Target, poly [ADP-ribose] polymerase from Mollusca (possibly one domain of it): MLNNQWRLGDKRSVDKSYLFHGTDSLDTVRGICINNFDFRLCGKKGTMYGQGAYFARDAEYSHGFTKPSVKLERYMFQATVLVGYYTTGKAEYKRPPEKPAKDHELYDSCVDKINDPSIFILFDKTAYYPEYLIQYIDTGDEVVP
Starting binder, a 71-residue minibinder: MKISIDNVKPFDEEESKEALKNAIKEMDKLLKKHPHLKLLGFVHIPKLAKDFSKKQRKNFKKFYKKFKKRQ

A model of the two together, with the target as the first chain:
């Protein structure tokens, strides 16, 4: 059990991660259900850490990318993701960079921060799939503290 | 209302249970911070789209096996 922890200096998930992806329309929801997440369509947020599919650790972060429907419904996916070995992303990356000491082996994903990653970018559609669609509604009655 | 936890059966019961526990935990945190939001439900995508989920799950399992051996 404890032996499954990430090693210092080379962060890696040895198992599946459950990460979130907010959607801005029912058309986006349908597209993901038909074709999986498609990193070629990442233009809204795909410039900061690489040109791949974006997934967030925190549902609250992904909520910020949702838009309510006319019925005030919002849709978010939870995806099962193999993040593997990761490094800090860059906007120009169209694939993960090479590992410095691994003979042309690529990293598996890119992240926002290597020490406490909250955003994961993947470039291989076989490394993720949608697990759950989360449906929720915005009633418009926000309680302000 | 059409979709609830009681109406969603996991594809791989143990792994789907872990994923769902994570989703519930994260949504609970979101709803506490945003009291105007109300959860309607969870839809298990691989079960809903059988042909899609079978193909995607097969590809994922193949990649996962290679991924584990590489490590």
């Amino acid at each position: 059990m404890l032996n499954n922890q990430w090693r210092l200096g080379d962060k890696r998930s040895v198992d599946k991660s459950y990460l979130f992806h907010g959607t801005d329309s029912l058309d986006t929801v349908r597209g993901i259900c038909i074709n999986n997440f498609d990193f070629r369509l990442c233009g809204k947020k795909g410039t900061m850490y690489g040109q791949g599919a974006y997934f967030a650790r925190d549902a609250e972060y992904s909520h910020g990318f949702t838009k309510p429907s006319v019925k005030l419904e919002r849709y978010m996916f939870q995806a099962t993701v193999l993040v593997g070995y990761y490094t800090t992303g860059k906007a120009e990356y169209k694939r993960p960079p090479e590992k410095p000491a691994k003979d042309h082996e690529l990293y598996d994903s890119c992240v926002d921060k290597i020490n406490d990653p909250s955003i994961f970018i993947l470039f291989d559609k076989t490394a993720y799939y949608p697990e759950y669609l989360i449906q929720y509604i915005d009633t418009g009655d926000e309680v302000v503290p | 209302m059409k979709i609830s936890i009681d109406n969603v059966k996991p594809f791989d019961e143990e792994e789907s249970k872990e994923a769902l526990k994570n989703a519930i935990k994260e949504m609970d945190k979101l709803l506490k911070k945003h009291p105007h939001l109300k959860l309607l439900g969870f839809v298990h995508i691989p079960k809903l789209a059988k042909d899609f989920s079978k193909k995607q799950r097969k590809n994922f399992k193949k990649f996962y096996k290679k991924f584990k051996k590489r490590q």

Every structure and every binding outcome here comes from a model; nothing has been measured.

The binder meets the target with three elements. Helix 1 lies over the target's Y18, F20, Q78 and Y132. Strand 1 pairs, backbone to backbone, with the target strand running from L133 to I137. Helix 2 covers a mostly greasy patch that includes the target's I34, L82, A127 and Y129. Charged target residues, among them K16, E60 and D108, sit around these surfaces.

Each variant is compared with the parent, the best design so far. The first parent is the starting binder. Try to guess each answer before reading it.

### Variant 1: positions 40 and 64

What if strand 1 takes L40V and helix 2 takes Y64H?

Result: predicted affinity stays about level, and the parent is kept. L40 touches the target's E73, Q135, Y136 and I137; the smaller V40 loses only E73 and keeps its backbone pairing with Q135. Y64 rests on L82, while H64 hydrogen-bonds to D15 instead. Perhaps the polar contact makes up for the greasy one.

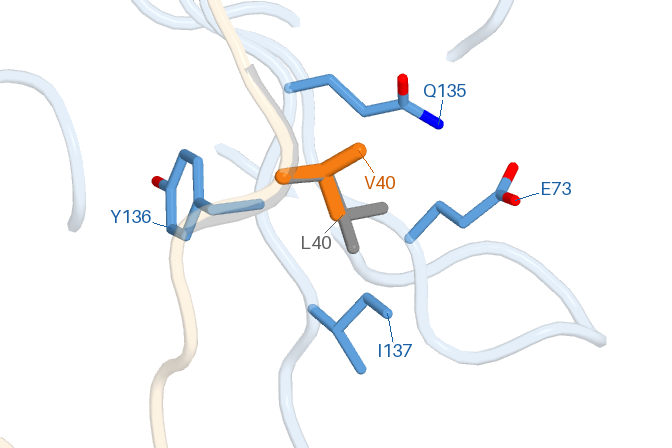
Close-up of L40V, old side chain gray, new one orange, with the target's E73, Q135, Y136 and I137 in blue. Dashes in these pictures mark polar contacts in a single prediction; only those that persist from model to model count as bonds in the text.

### Variant 2: positions 19, 30 and 67

What if helix 1 takes A19S and L30K, and helix 2 takes F67D?

Result: predicted affinity decreases sharply, so the parent stays. A19 nestles against the target's Y18 and Y132, L30 against E60, H63 and Y136, and F67 against R12 and G84. For the variant, the model finds no binding arrangement it trusts, so there are no new contacts to compare. Two changes put charge where greasy side chains were, a possible cause, but the three cannot be separated.

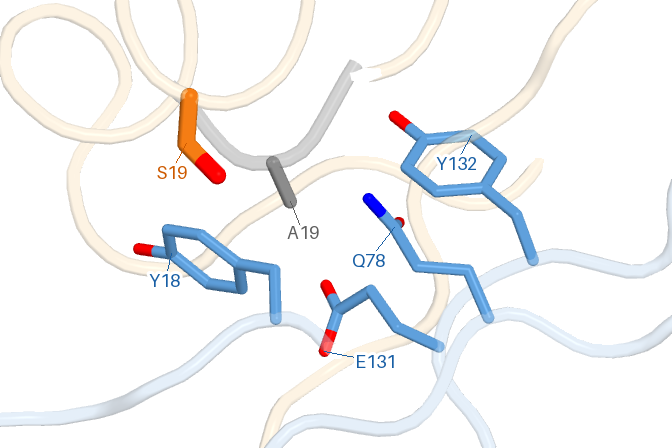
Close-up of A19S, the variant laid onto the earlier pose, with the target's Y18, Q78, E131 and Y132.

### Variant 3: positions 15 and 23

What if helix 1 takes both E15Q and A23I?

Result: there is little change in predicted affinity, and the parent is unchanged. E15 forms a salt bridge with the target's K16; neutral Q15 cannot, and makes only slight contact there. A23 hardly reaches the target, whereas I23 rests on Q78, Y132 and I134. The added greasy contact may offset the lost charge pair.

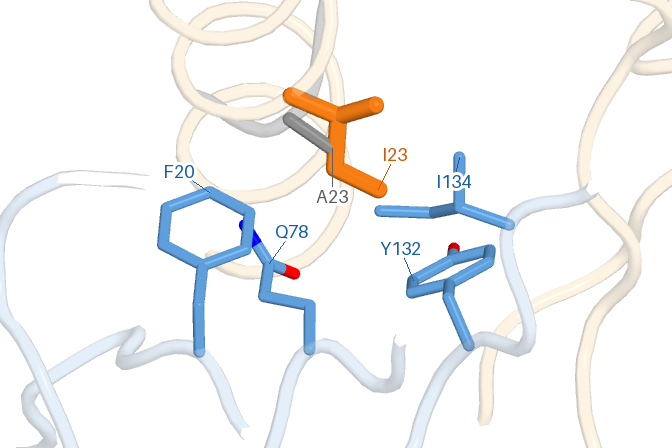
Close-up of A23I with the target's F20, Q78, Y132 and I134.

### Variant 4: positions 41, 44 and 67

What if strand 1 takes G41R and H44Y, and helix 2 takes F67N?

Result: predicted affinity again holds roughly steady; the parent remains. R41 keeps the backbone pairing with the target's Q135 and adds a side-chain hydrogen bond to it. Y44 still touches E131 and Y132 but loses H44's hydrogen bond to E131. N67 gives up F67's contacts with R12 and G84. Gains and losses may roughly cancel.

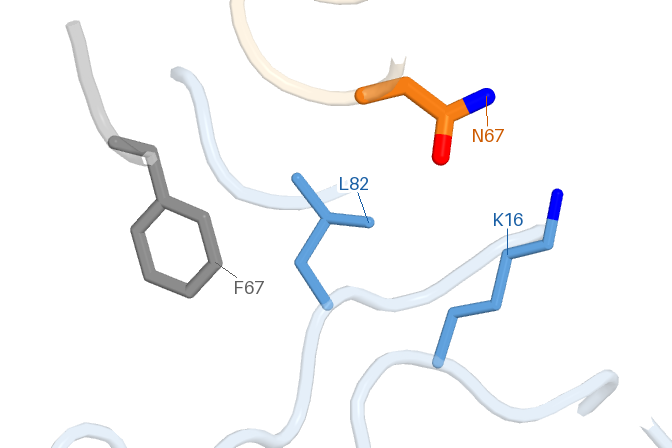
Close-up of F67N, the old binder laid onto the new pose, with the target's K16 and L82.

### Variant 5: positions 41 and 52

What if strand 1 takes G41T and helix 2 takes F52Y?

Result: predicted affinity is about the same, and the parent does not change. T41 keeps its pairing with the target's Q135 and adds side-chain contact. F52 touches C33, I34, N36 and P130, but Y52 has no lasting contact. Nearby, the binder's K55 gains a hydrogen bond to N35, which may help compensate.

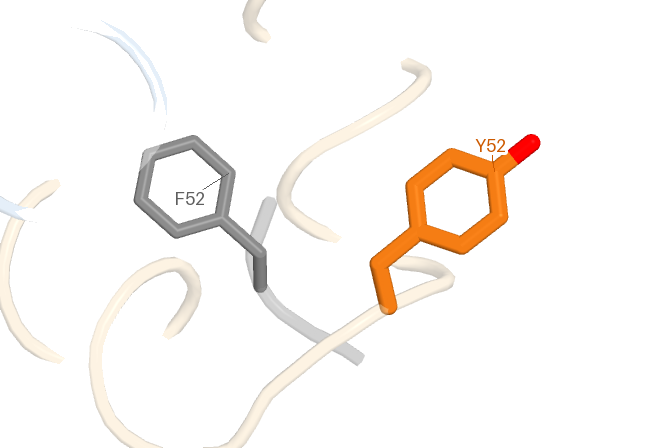
Close-up of F52Y, the old binder laid onto the new pose, with no target residue near enough to draw.

### Variant 6: positions 15, 23 and 38

What if helix 1 takes E15N and A23L, and strand 1 takes K38R?

Result: predicted affinity increases, and all three changes pass into the new parent. N15 gives up the salt bridge with the target's K16 but hydrogen-bonds to Y18 and T80. L23 rests on Q78, Y132 and I134, which A23 hardly reached. R38 keeps its pairing with I137 and adds side-chain contact. The binder also shifts on the target. Leucine's extra greasy surface may contribute, though no change is tested alone.

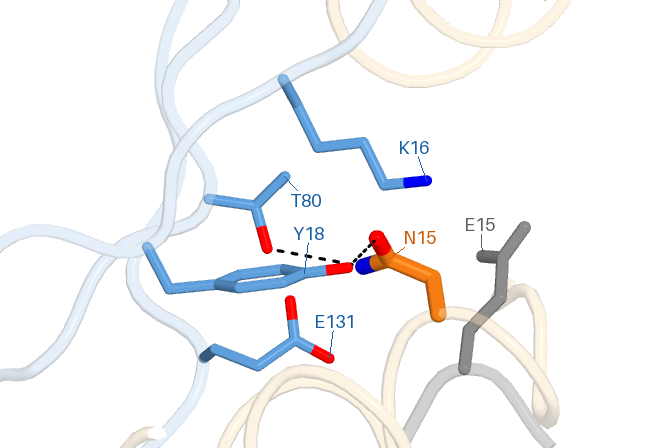
Close-up of E15N with the target's K16, Y18, T80 and E131.

### Variant 7: positions 19 and 30

What if helix 1 takes A19G and L30M?

Result: predicted affinity decreases, and the parent stays. G19 keeps its backbone hydrogen bond to the target's Q78 but loses A19's contacts with Y18, E131 and Y132. M30 keeps E60 and H63 and adds A59 and Y136. The contacts point towards glycine's missing side chain as the weakness, but the pair is not separated, and the pose shifts too.

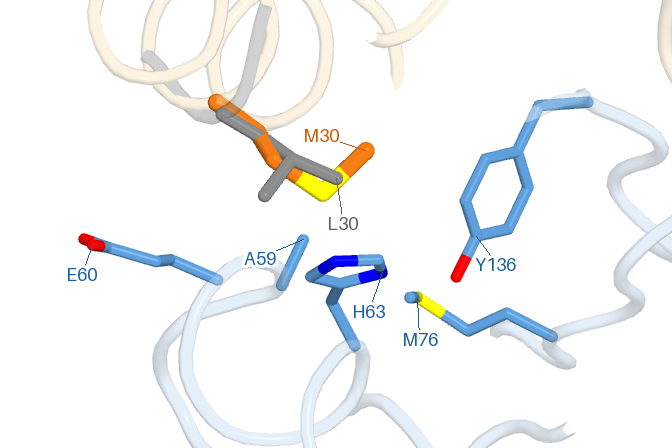
Close-up of L30M with the target's A59, E60, H63, M76 and Y136.

### Variant 8: positions 16 and 63

What if helix 1 takes S16A and helix 2 takes F63M?

Result: predicted affinity increases, and both changes join the parent. A16 loses S16's side-chain hydrogen bond to the target's E131 but keeps its backbone one to Y132. M63 touches L82 and T126, fewer residues than F63 did. Elsewhere, the binder's F11 now meets K16 and N15 hydrogen-bonds to Y129. The contacts at the two changed positions do not explain the gain.

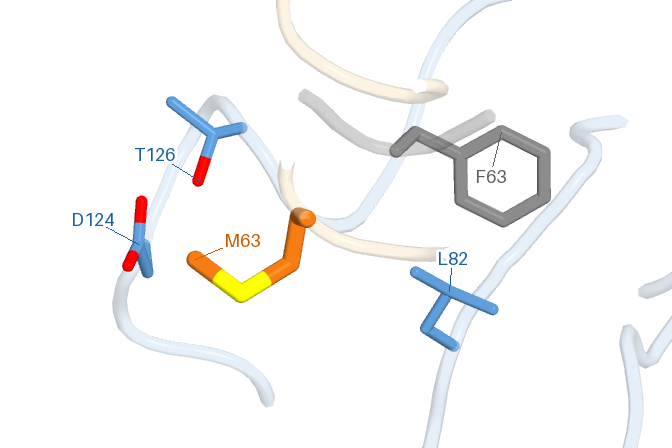
Close-up of F63M, the old binder laid onto the new pose, with the target's L82, D124 and T126.

### Variant 9: positions 40 and 63

What if strand 1 takes L40F and helix 2 takes M63R?

Result: a large decrease in predicted affinity leaves the parent in place. F40 keeps its pairing with the target's Q135 but loses contact with Y136. R63 keeps L82 and T126 and even adds a salt bridge with D124. The contacts do not account for so large a drop; the bulk of F40 may be part of it.

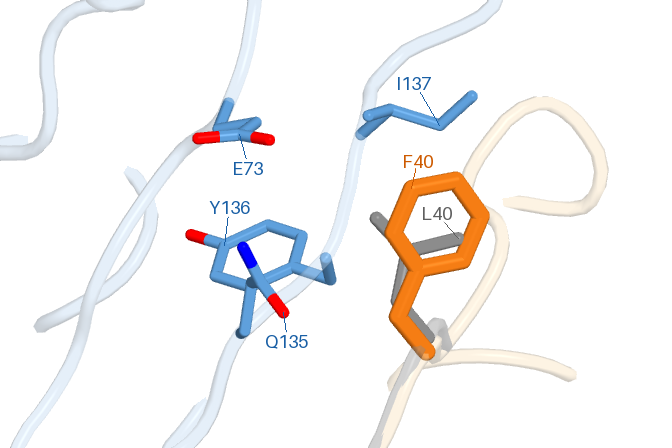
Close-up of L40F with the target's E73, Q135, Y136 and I137.

### Variant 10: positions 23, 57 and 64

What if helix 1 takes L23Q, and helix 2 takes R57K and Y64V?

Result: predicted affinity falls a long way, and the parent stands. Q23 hydrogen-bonds to the target's Q78 and still touches I134, but loses Y132. K57 loses R57's contact with Y129. V64 keeps L82 but not K16 or the hydrogen bond to D15, which valine's side chain cannot make. The shares of the three are unknown.

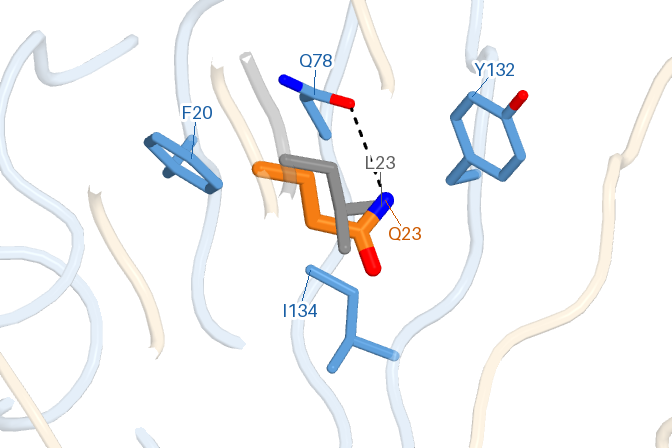
Close-up of L23Q with the target's F20, Q78, Y132 and I134.

### Variant 11: positions 56 and 60

What if helix 2 takes Q56K and F60Y?

Result: predicted affinity decreases, so the parent is kept. Q56 hydrogen-bonds to the backbone of the target's I34 and touches N36; K56 has only a faint contact with I34. F60 spans K16, T80, V81, L82, A127, Y128 and Y129. Y60 keeps only Y129 and gains a hydrogen bond to the backbone of C33. Tyrosine's polar hydroxyl may suit this greasy patch poorly.

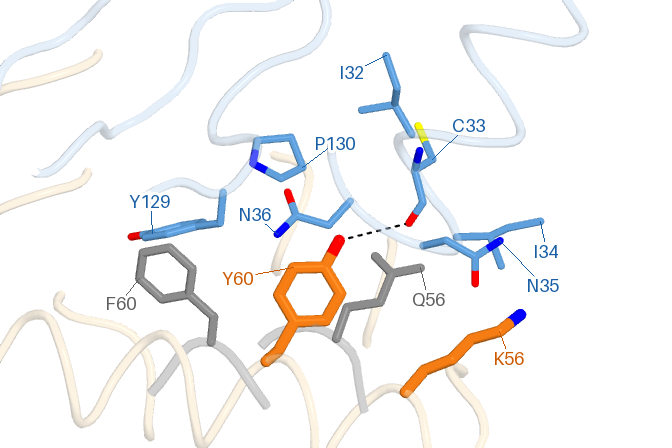
Close-up of Q56K and F60Y, the old binder laid onto the new pose, with target residues I32 to N36, Y129 and P130.

### Variant 12: positions 42 and 45

What if F42Y and I45Y are made in and just after strand 1?

Result: the model predicts a decrease in affinity, and the parent remains. Y42 keeps F42's contacts with the target's Y132 and I134. Y45 keeps its backbone pairing with E131, but its side chain leaves F77, P130, E131, Y132 and L133 for C33. Tyrosine may be too large for isoleucine's place.

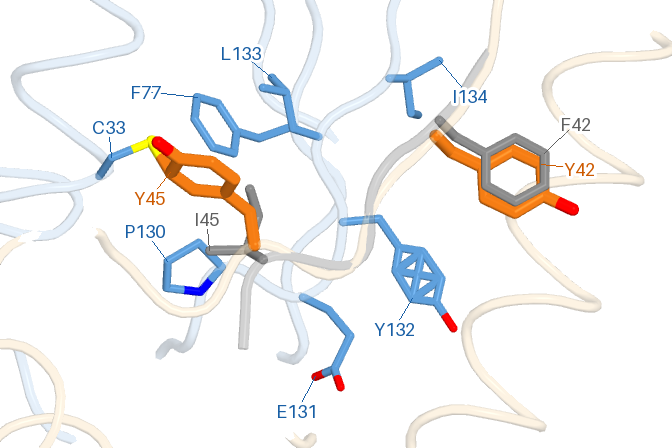
Close-up of F42Y and I45Y with the target's C33, F77 and P130 to I134.

### Variant 13: positions 63 and 64

What if helix 2 takes M63A and Y64F?

Result: predicted affinity decreases greatly; the parent is unchanged. A63 still touches the target's T126 but no longer reaches L82. F64 keeps K16 and L82 but, without tyrosine's hydroxyl, loses the hydrogen bond to D15. Either loss may matter, and the contacts cannot say which matters more.

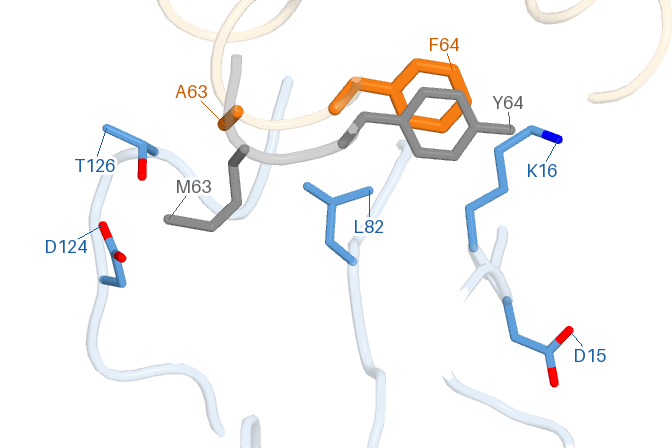
Close-up of M63A and Y64F with the target's D15, K16, L82, D124 and T126.

### Variant 14: positions 20, 60 and 70

What if helix 1 takes L20R, and helix 2 takes F60L and R70L?

Result: predicted affinity goes down, and the parent stays. R20 keeps its contact with the target's Y132 and adds a hydrogen bond. L60 keeps only Y129 from F60's broad set. L70 loses the salt bridge with D108 and the contact with Y85. The smaller L60 and the uncharged L70 may both cost something.

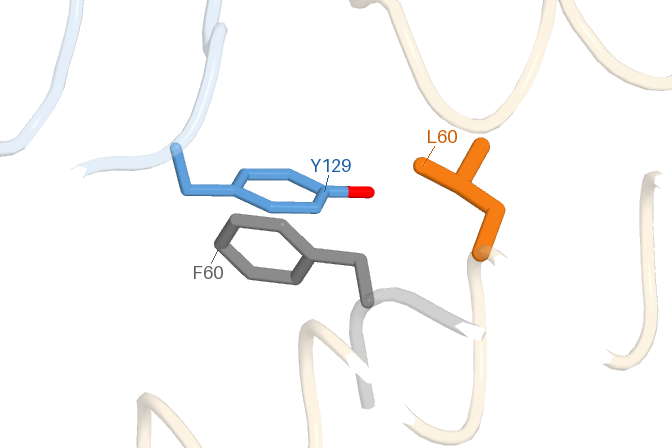
Close-up of F60L, the old binder laid onto the new pose, with the target's Y129.

### Variant 15: positions 29 and 39

What if helix 1 takes K29M and strand 1 takes L39M?

Result: predicted affinity decreases, and the parent holds. Both positions are marginal: K29 only grazes the target's D58 and M29 touches nothing lasting, while M39 keeps L39's faint contacts with I134, Q135 and Y136. Farther off, N15 loses its hydrogen bond to Y129 and H34 its contact with E60. The local contacts do not explain the drop.

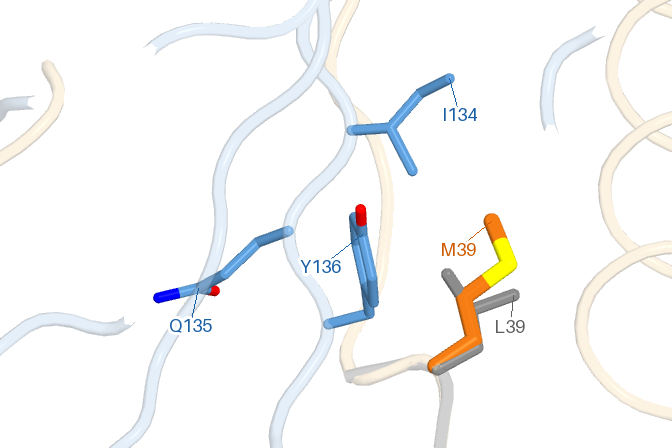
Close-up of L39M with the target's I134, Q135 and Y136.

### Variant 16: positions 44 and 64

What if strand 1 takes H44V and helix 2 takes Y64Q?

Result: predicted affinity decreases strongly, so the parent is retained. V44 still touches the target's Y132 but loses E131, including a hydrogen bond its greasy side chain cannot make. Q64 keeps L82 and loses both K16 and the hydrogen bond to D15. The two losses come together, so neither can be singled out.

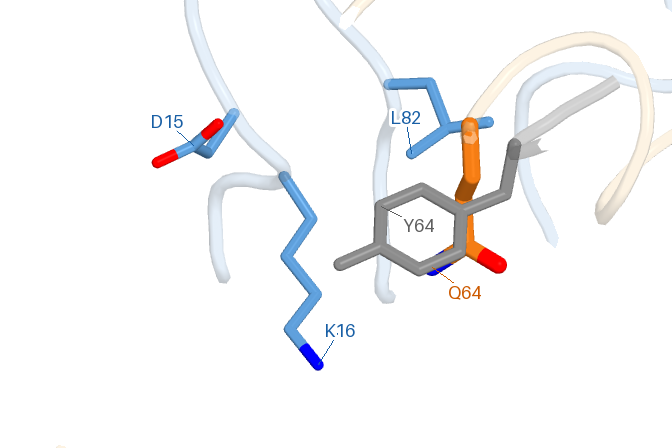
Close-up of Y64Q with the target's D15, K16 and L82.

### Variant 17: positions 42 and 52

What if strand 1 takes F42M and helix 2 takes F52Y?

Result: predicted affinity decreases, and the parent stays. M42 keeps the target's I134 but loses Y132, perhaps because it lacks phenylalanine's flat ring. Y52 keeps I34 and adds N35, so its contacts show no loss.

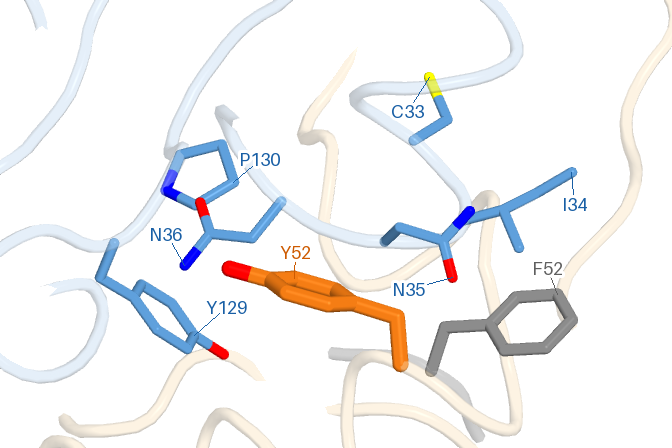
Close-up of F52Y with the target's C33, I34, N35, N36, Y129 and P130.

### Variant 18: positions 38, 42 and 52

What if strand 1 takes R38I and F42H, and helix 2 takes F52Y?

Result: predicted affinity decreases by a large margin, and the parent is kept. I38 keeps its pairing with the target's I137 and adds contact with T139. H42 still touches Y132 and I134, though histidine is more polar than phenylalanine, which may weaken that greasy contact. Y52 trades I34 for N35 and N36. N15 also loses contact with K16 and its hydrogen bond to Y129.

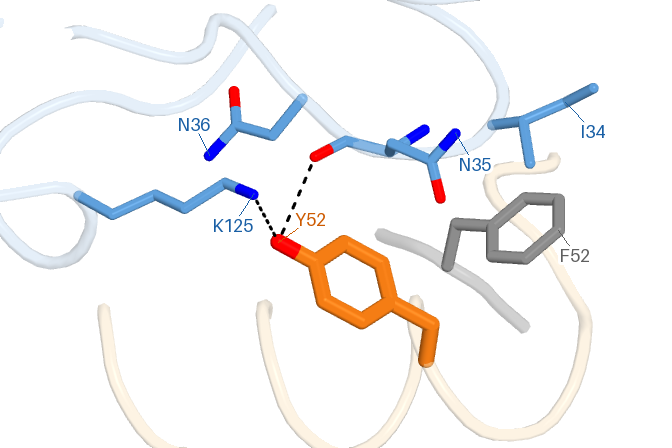
Close-up of F52Y, the old binder laid onto the new pose, with the target's I34, N35, N36 and K125.

### The best design

The best design is the last parent: the starting binder with E15N, S16A, A23L, K38R and F63M. Its predicted affinity is far above the start's.

Final binder: MKISIDNVKPFDEENAKEALKNLIKEMDKLLKKHPHLRLLGFVHIPKLAKDFSKKQRKNFKKMYKKFKKRQ

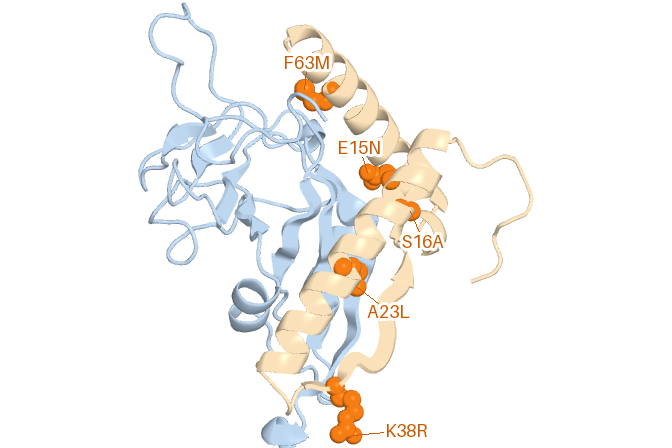
The whole final complex, target pale blue and binder pale orange, with the changed side chains as orange spheres.

### What this target wants from a binder

Changes always came in groups, so these lessons are what the predictions favor, not proven effects of single residues.

On helix 1, the predictions favor a small alanine at 19, beside the target's Y18 and Y132: serine and glycine both appear in weaker variants. Position 23 favors a greasy side chain against Y132 and I134. Leucine is in an improved design, isoleucine holds level, and glutamine is in a much weaker one. At 15, asparagine can hydrogen-bond around Y18 and T80.

Strand 1 should keep its backbone pairing with the target's strand, though pairing alone does not secure a good prediction. Phenylalanine at 42 is favored over tyrosine, methionine and histidine, and isoleucine at 45 over tyrosine. Position 41 tolerates arginine or threonine.

On helix 2, keep a broad phenylalanine at 60, over the target's L82 and Y129; tyrosine and leucine both give up most of its contacts. Methionine at 63 is favored over arginine or alanine. Tyrosine at 64 both touches L82 and reaches D15; valine, phenylalanine and glutamine all appear in much weaker variants, although histidine held level in the starting design.

Avoid trimming or adding polarity to the greasy contacts, and be wary of dropping side chains that pair with the target's charges, such as R70 with D108. Be cautious, too, with a new salt bridge: the one R63 made with D124 came with a large predicted loss.